# Redesigning a minibinder against a PIN domain-containing protein

Our target was a PIN domain-containing protein: MKLLLDTSFILELKKKNEMAIDALRRESEEAEDILVSSLTEYELLVGAYYLWLKKRDAGEKIWLDNLLTWLTVRELDERAIKRAAEIRAEALMEGVVLPDMDLLIAVTAEPPAKLLTFDEDHEKMKKLLEKKGVKVLFLNLKQS

The minibinder started as: SIYEELKEQLEEVMKASDDDDESDEDREERERKLRILYFRASVLIEDEEEKKRLKEELIRAMQ

Predicted complex (target, then binder):
Amino acid sequence: MKLLLDTSFILELKKKNEMAIDALRRESEEAEDILVSSLTEYELLVGAYYLWLKKRDAGEKIWLDNLLTWLTVRELDERAIKRAAEIRAEALMEGVVLPDMDLLIAVTAEPPAKLLTFDEDHEKMKKLLEKKGVKVLFLNLKQS
Amino acid sequence: SIYEELKEQLEEVMKASDDDDESDEDREERERKLRILYFRASVLIEDEEEKKRLKEELIRAMQ
């Protein structure tokens, strides 16, 4: 099974969040590959460049470069775009508006894939993504 | 320990690839497994000395 880590999951790994670490340990044991979307790379780069511009601190850029050396960064291809378009069209038929960035990240991996995320917006997408062979492992930070 | 678990997995990957006639597909699979192990070591190992040691061994294995 291919793992896809979204932006929220990567940021919780950086914080050493135990839920993220435990999920990664368990899910990566038999993983065929561990992927990030180029859109996640974009989001993380925005944060790194903002920190540099605001404080002249390169720490986030250095961290990101080291992180991505060993992960597979996947670009959106034509097949992923078509999967996203189908999902959005189905959501519109149900009167549901899905966030574009989250949807495009979620379809970046060729199915079958499992998305690891802390983003609550994925619950609206979960059923539609699973129809297309993308399982969603949602981790809830607000559990008590 | 996580270090011992990952080191055993590295040894298994290297033992399975001990063949001079490795195909391109086998090489790509080995390299992917080594990258996954490197990422897991970087995130999962807490002890900095153990983490550094295994990461250096993985870099050498990828050469």

Every structure and binding verdict here came from prediction, not measurement.

## Trial 1: E5F+Y38H

We began with two binder residues: Glu5, in helix 1, formed a salt bridge with the target's Arg25 and sat near its Glu29, while Tyr38, in helix 2, rested on its Trp70. Next to the parent sequence, meaning the best design so far, E5F+Y38H was predicted to bind far worse.

Phe5 lay against target Glu29 and His38 hydrogen-bonded to Trp70, but the salt bridge was gone. That loss may have mattered, though the trial could not separate the changes.

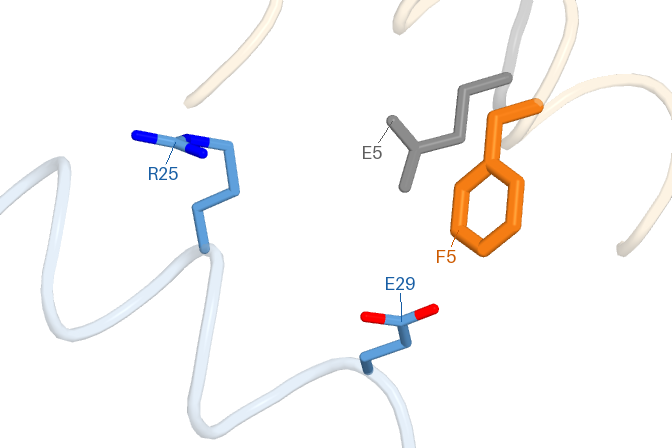
E5F beside target Arg25 and Glu29, with the old side chain gray, the new one orange and target residues blue. Each close-up shows one of several predicted models, with close polar atoms joined by dashes; the text follows the consensus of the predictions, so the two can differ.

## Trial 2: R35L+I36V

In the binder's helix 2, Arg35 leaned on target Trp70, and Ile36 on target Asp33 and Ile34. The computed binding verdict for R35L+I36V: much worsened.

Both replacements kept those partners, although binder Arg32 lost its hydrogen bond to the backbone of target Glu32. The contacts alone did not show which change was costly.

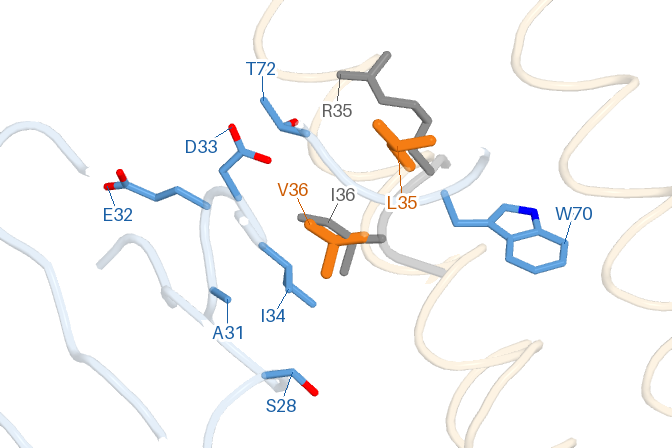
R35L+I36V, with target residues including Glu32, Asp33, Ile34 and Trp70.

## Trial 3: R35Q+F39V

Here binder Arg35, Trp70's partner, changed along with Phe39, whose ring sat among the target's Leu5, Leu24, Ile34, Leu67 and Leu71. The short version for R35Q+F39V: far worse predicted binding.

No reliable bound arrangement emerged. Valine was plausibly too small for that hydrophobic patch, but Gln35 could have contributed too.

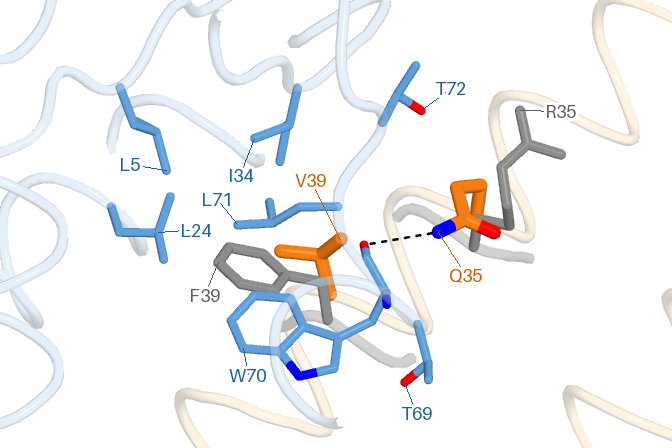
R35Q+F39V, with target residues including Leu5, Leu24, Ile34, Trp70 and Leu71.

## Trial 4: I36V

Next came I36V alone, trimming a carbon from the binder side chain that touched target Asp33 and Ile34. What it did, basically, was leave modelled binding about as it was, and the parent sequence stayed.

Val36 kept both contacts, and binder Arg32 again lost its hydrogen bond. So that bond looked dispensable, which pointed to R35L, alone or in combination, as the trouble in trial 2.

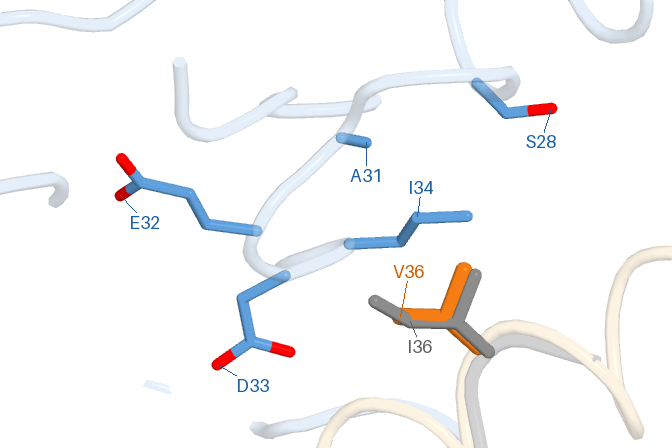
I36V beside target Ser28, Ala31, Glu32, Asp33 and Ile34.

## Trial 5: R35N+Y38L

The binder's Arg35 and Tyr38, a helical turn apart, both lay against target Trp70. With R35N+Y38L introduced, predicted affinity fell sharply.

Leu38 still met the tryptophan, but Asn35 hardly reached it. Arginine can lay its long chain and flat, charged tip along an aromatic ring, and asparagine was probably too short to substitute, although Leu38 was never tested alone.

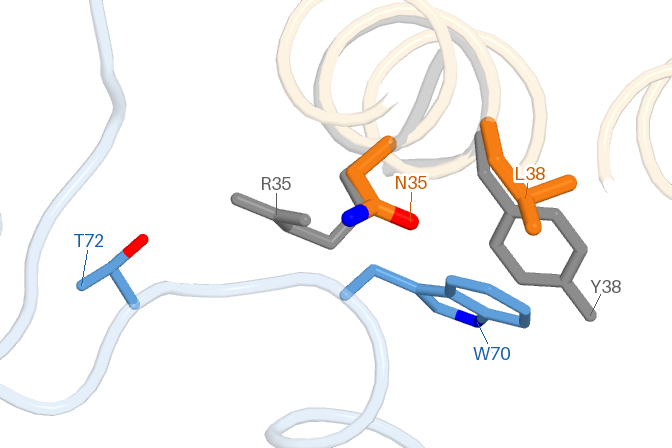
R35N+Y38L beside target Trp70 and Thr72.

## Trial 6: R35A

This change cut binder Arg35, resting on target Trp70, back to a methyl group. Compared with the parent sequence, the R35A variant was expected to bind worse.

Ala35 only grazed the ring, while binder Arg32 traded its hydrogen bond to target Glu32 for a salt bridge with target Asp33. This isolated position 35, and suggested that arginine's contact with Trp70 was worth having.

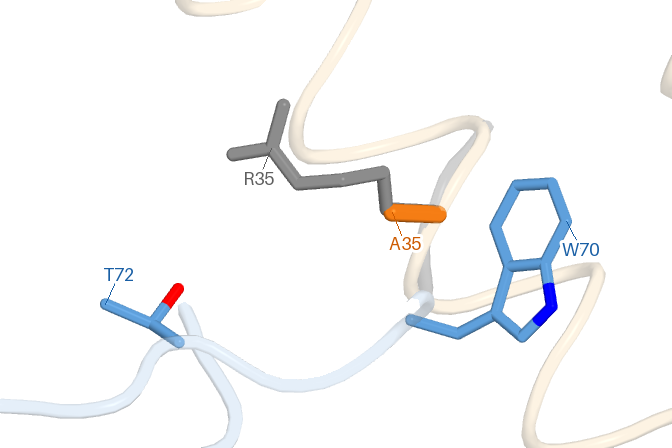
R35A beside target Trp70 and Thr72.

## Trial 7: I2V+Q9K

Back in the binder's helix 1, Ile2 touched target Arg25, and Gln9 just brushed target Glu29. The predicted binding verdict for I2V+Q9K: improved. This became the parent sequence.

Val2 stayed against Arg25, and Lys9 hydrogen-bonded to the backbone of Glu29. Like-charge approaches disappeared between binder Glu5 and target Glu29 and between binder Lys51 and target Lys16, as did binder Arg40's hydrogen bond to the Arg25 backbone. A positive charge near Glu29 plausibly helped, but neither change could claim the credit alone.

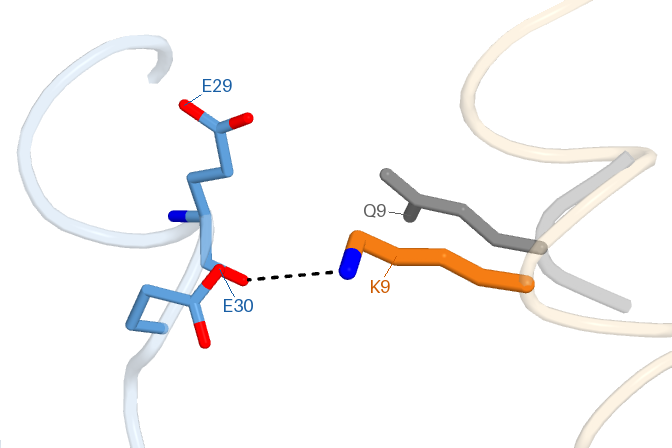
Q9K beside target Glu29 and Glu30.

## Trial 8: Y38Q+F39A

This pair replaced neighbouring binder rings: Tyr38, on target Trp70, and Phe39, in the target's hydrophobic patch. In short, Y38Q+F39A gave far worse computed binding.

The binder could not be placed with confidence. As in trial 3, shrinking Phe39 may have left the patch unfilled, though again a second change came with it.

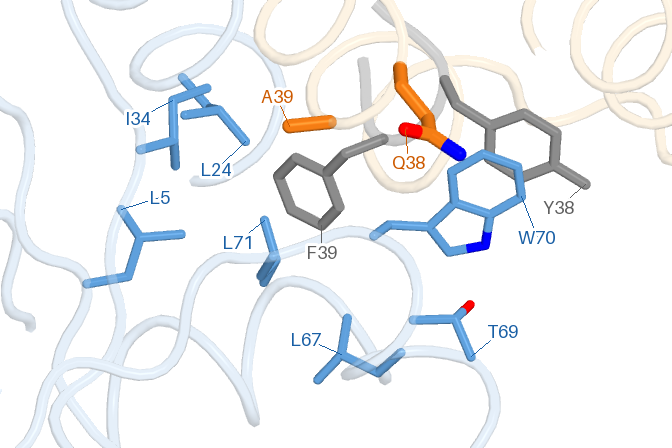
Y38Q+F39A, with target residues including Leu5, Leu24, Ile34, Leu67 and Trp70.

## Trial 9: E49G

Glu49, in the binder's helix 3, had no consistent contact with the target. Essentially, E49G left predicted binding where it was, and it was not carried forward.

Gly49 found no partner either, so this position probably contributed little to the interface.

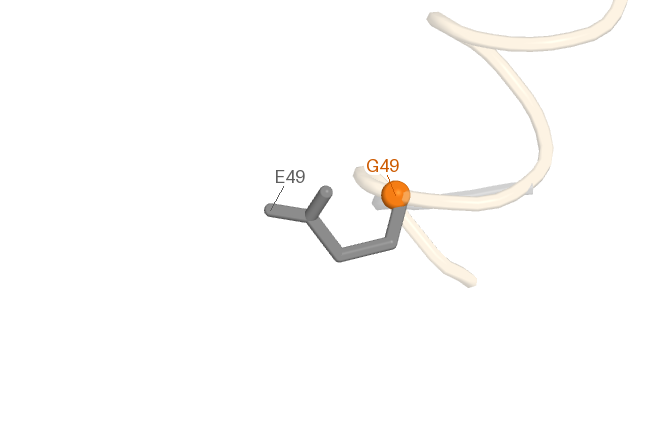
E49G, with no target residue near enough to be drawn.

## Trial 10: E5L

We returned to binder Glu5 and its salt bridge with target Arg25. With E5L introduced, the binder's modelled affinity dropped steeply.

Leu5 made no lasting target contact, and binder Leu44 lost touch with target Ile21. Leucine is close to glutamate in size but uncharged, so the missing charge pair was the likely cause, consistent with trial 1.

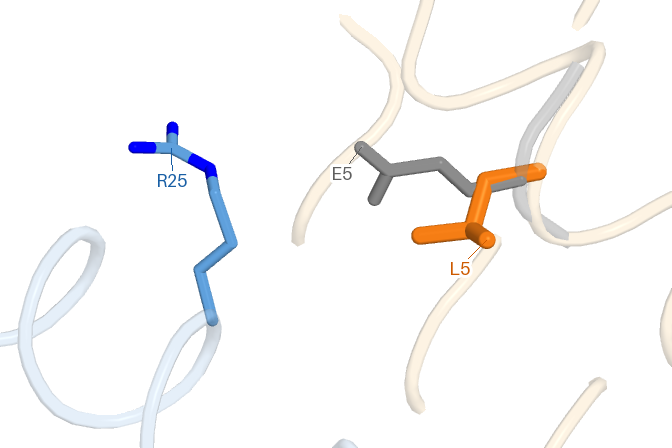
E5L beside target Arg25.

## Trial 11: R40H+M62Q

Binder Arg40, in helix 2, lay against target Ser28 and hydrogen-bonded to it, while Met62, in helix 3, touched target Trp70. Next to the parent sequence, R40H+M62Q was predicted to bind much worse.

There was no trustworthy complex to inspect. Histidine may have lacked arginine's reach, or glutamine may have suited the tryptophan less than methionine did.

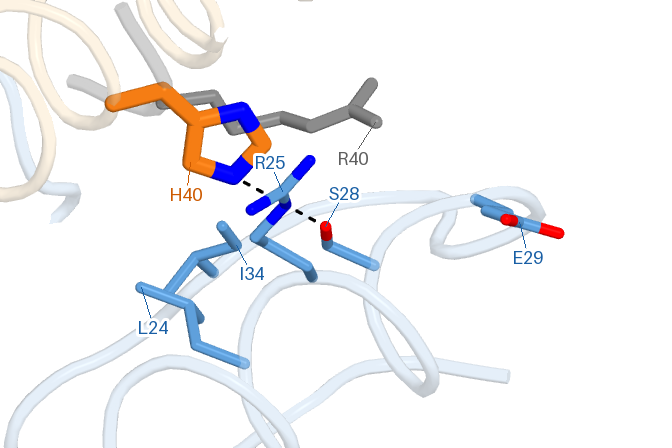
R40H, with target residues including Arg25, Ser28 and Glu29.

## Trial 12: I36E+R40W

These changes put an acid at binder Ile36, which touched target Asp33 and Ile34, and a bulky ring at Arg40, the partner of target Ser28. The modelled binding verdict for I36E+R40W: greatly worsened.

The binder shifted. Glu36 hydrogen-bonded to Ser28 and met target Trp70, while Trp40 lay on target Leu13, Ile21, Leu24 and Arg25. Binder Lys9 left target Glu29 and approached the like-charged Arg25. The new contacts apparently could not repay the loss of the original fit.

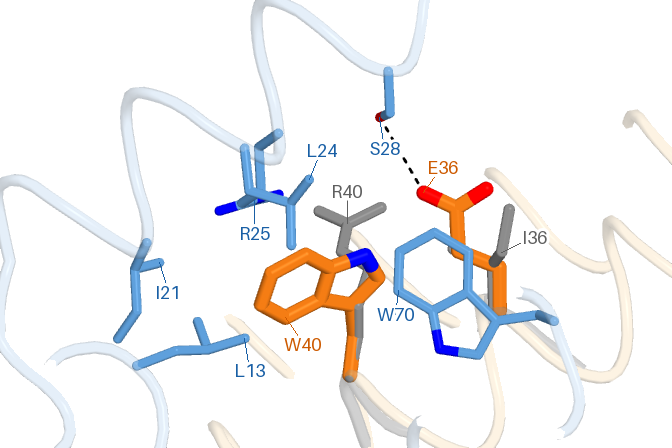
I36E+R40W, with the old binder laid onto the new pose and target residues including Leu24, Arg25, Ser28 and Trp70.

## Trial 13: Y38A

Now binder Tyr38 changed alone, losing the ring that rested on target Trp70. The short version for Y38A: likely no change in predicted binding. The parent sequence was retained.

Ala38 still touched Trp70, and binder Lys9 lost its hydrogen bond to the backbone of target Glu29. Neither the tyrosine ring nor that bond seemed essential, which cast more suspicion on the partner changes in trials 1, 5 and 8.

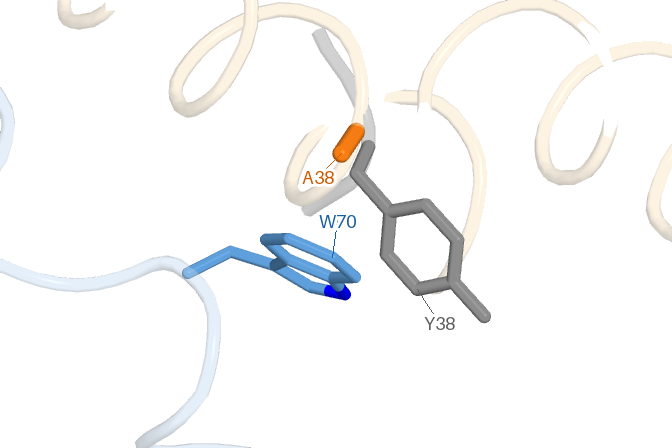
Y38A beside target Trp70.

## Trial 14: I36V+L44H

In the binder's helix 2, Ile36 met target Asp33 and Ile34, and Leu44 nestled against target Ile21, Leu24 and Arg25. What I36V+L44H did was severely reduce expected binding.

No dependable placement was found. Since I36V had been neutral in the earlier parent sequence, the likelier culprit was polar histidine facing a largely greasy surface.

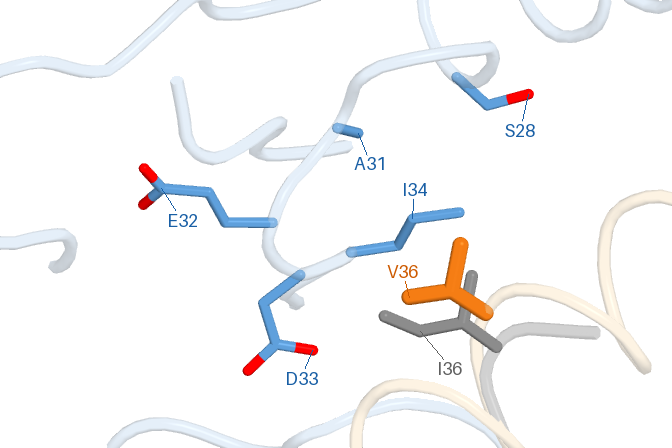
I36V, with target residues including Asp33 and Ile34.

## Trial 15: S1T+K9Y

Ser1, at the binder's tip, only skimmed target Arg25, while Lys9 hydrogen-bonded to the backbone of target Glu29. With S1T+K9Y in place, computed affinity fell a long way.

Thr1 had no regular partner, and Tyr9 scarcely reached Glu29. Losing the positive charge beside that acid seemed the likelier explanation, though S1T was not ruled out.

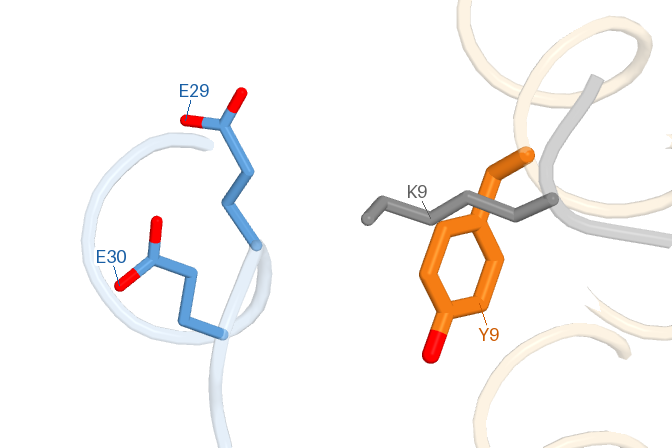
K9Y beside target Glu29 and Glu30.

## Trial 16: Y38G

This change removed the whole side chain of binder Tyr38, which lay on target Trp70. Compared with the parent sequence, Y38G was predicted to bind better, and it was carried forward.

Gly38 made little contact with Trp70, but binder Phe39 now reached both that ring and target Leu13. The gain came despite lost contacts, including binder Val2 with target Arg25 and binder Leu44 with target Ile21. Perhaps glycine let Phe39 settle in more fully, in a way that even alanine's methyl group had not allowed.

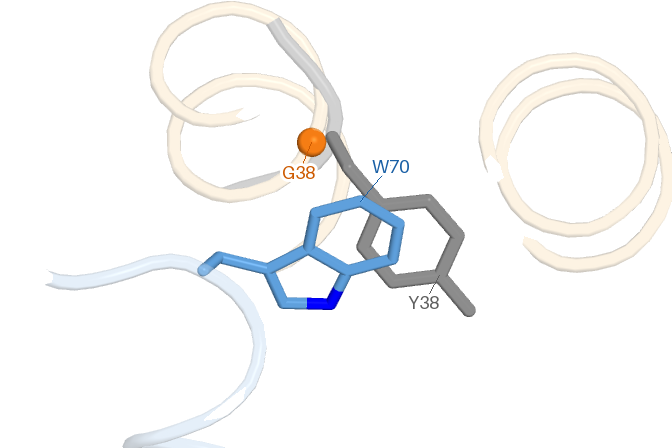
Y38G beside target Trp70.

## Trial 17: K52A+I59R

In the binder's helix 3, Lys52 had no stable target contact, while Ile59 touched target Trp70. The predicted binding verdict for K52A+I59R: about steady, so the parent sequence stood.

Ala52 remained uninvolved, and Arg59 kept the Trp70 contact. Arginine's long chain presumably stood in for isoleucine.

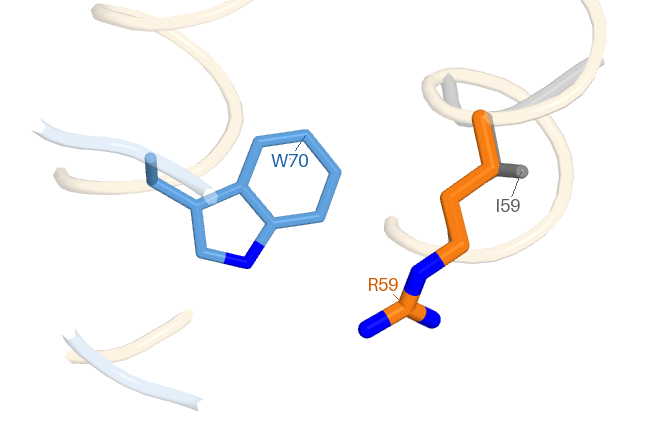
I59R beside target Trp70.

## Trial 18: S42F

Binder Ser42, in helix 2, made only glancing contact with target Trp70. In brief, S42F meant worse expected binding.

Phe42 pressed against target Trp63, Asn66, Leu67 and Trp70, while binder Arg40 came near the like-charged target Arg25. Repulsion or crowding may have outweighed the added packing, but the contacts did not settle it.

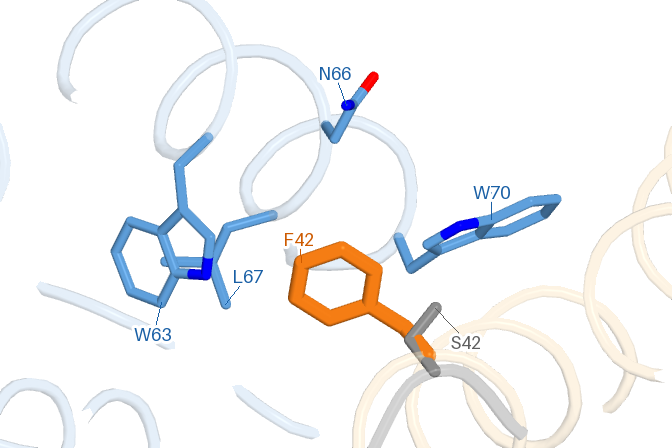
S42F beside target Trp63, Asn66, Leu67 and Trp70.

## I2V+Q9K+Y38G and what the target wanted

The best design combined I2V+Q9K+Y38G. It had a confidently modelled interface and was predicted to bind better than the start.

Its sequence was: SVYEELKEKLEEVMKASDDDDESDEDREERERKLRILGFRASVLIEDEEEKKRLKEELIRAMQ

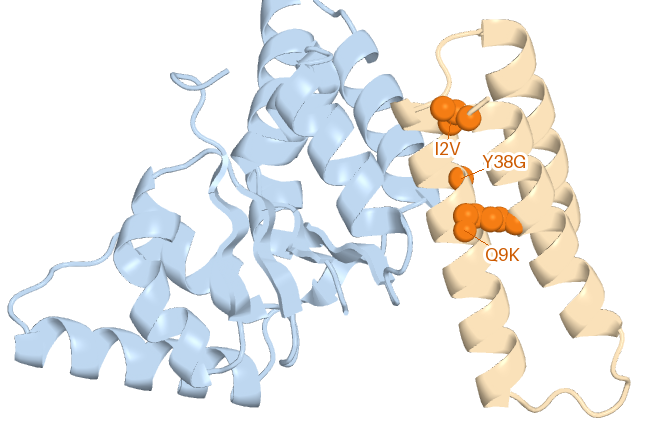
The final complex, with the target pale blue, the binder pale orange and side chains differing from the start as orange spheres.

The predictions favored a hydrophobic centre on binder helix 2: a large ring, Phe39, among the target's leucines and Ile34, supported by Val43 and Leu44, with isoleucine or valine at 36. Around target Trp70, they favored the binder's long Arg35 and a glycine at 38, with Lys55, Leu58 and Ile59 closing in from helix 3.

Along the polar edge, they favored complementary charges. In the final model, binder Glu5 paired with target Arg25, binder Lys9 and Arg40 both formed salt bridges with target Glu29, and Arg40 also hydrogen-bonded to target Ser28 and the Arg25 backbone.

As for what to avoid in the binder, single changes argued against removing the acid at 5, truncating Arg35 or putting a bulky ring at 42. Paired changes warned, less directly, against shrinking Phe39, replacing Lys9 or Arg40, or making 36 or 44 polar. Overall, the predictions favored a well-seated Phe39, room beside Trp70 and matched charges at the rim.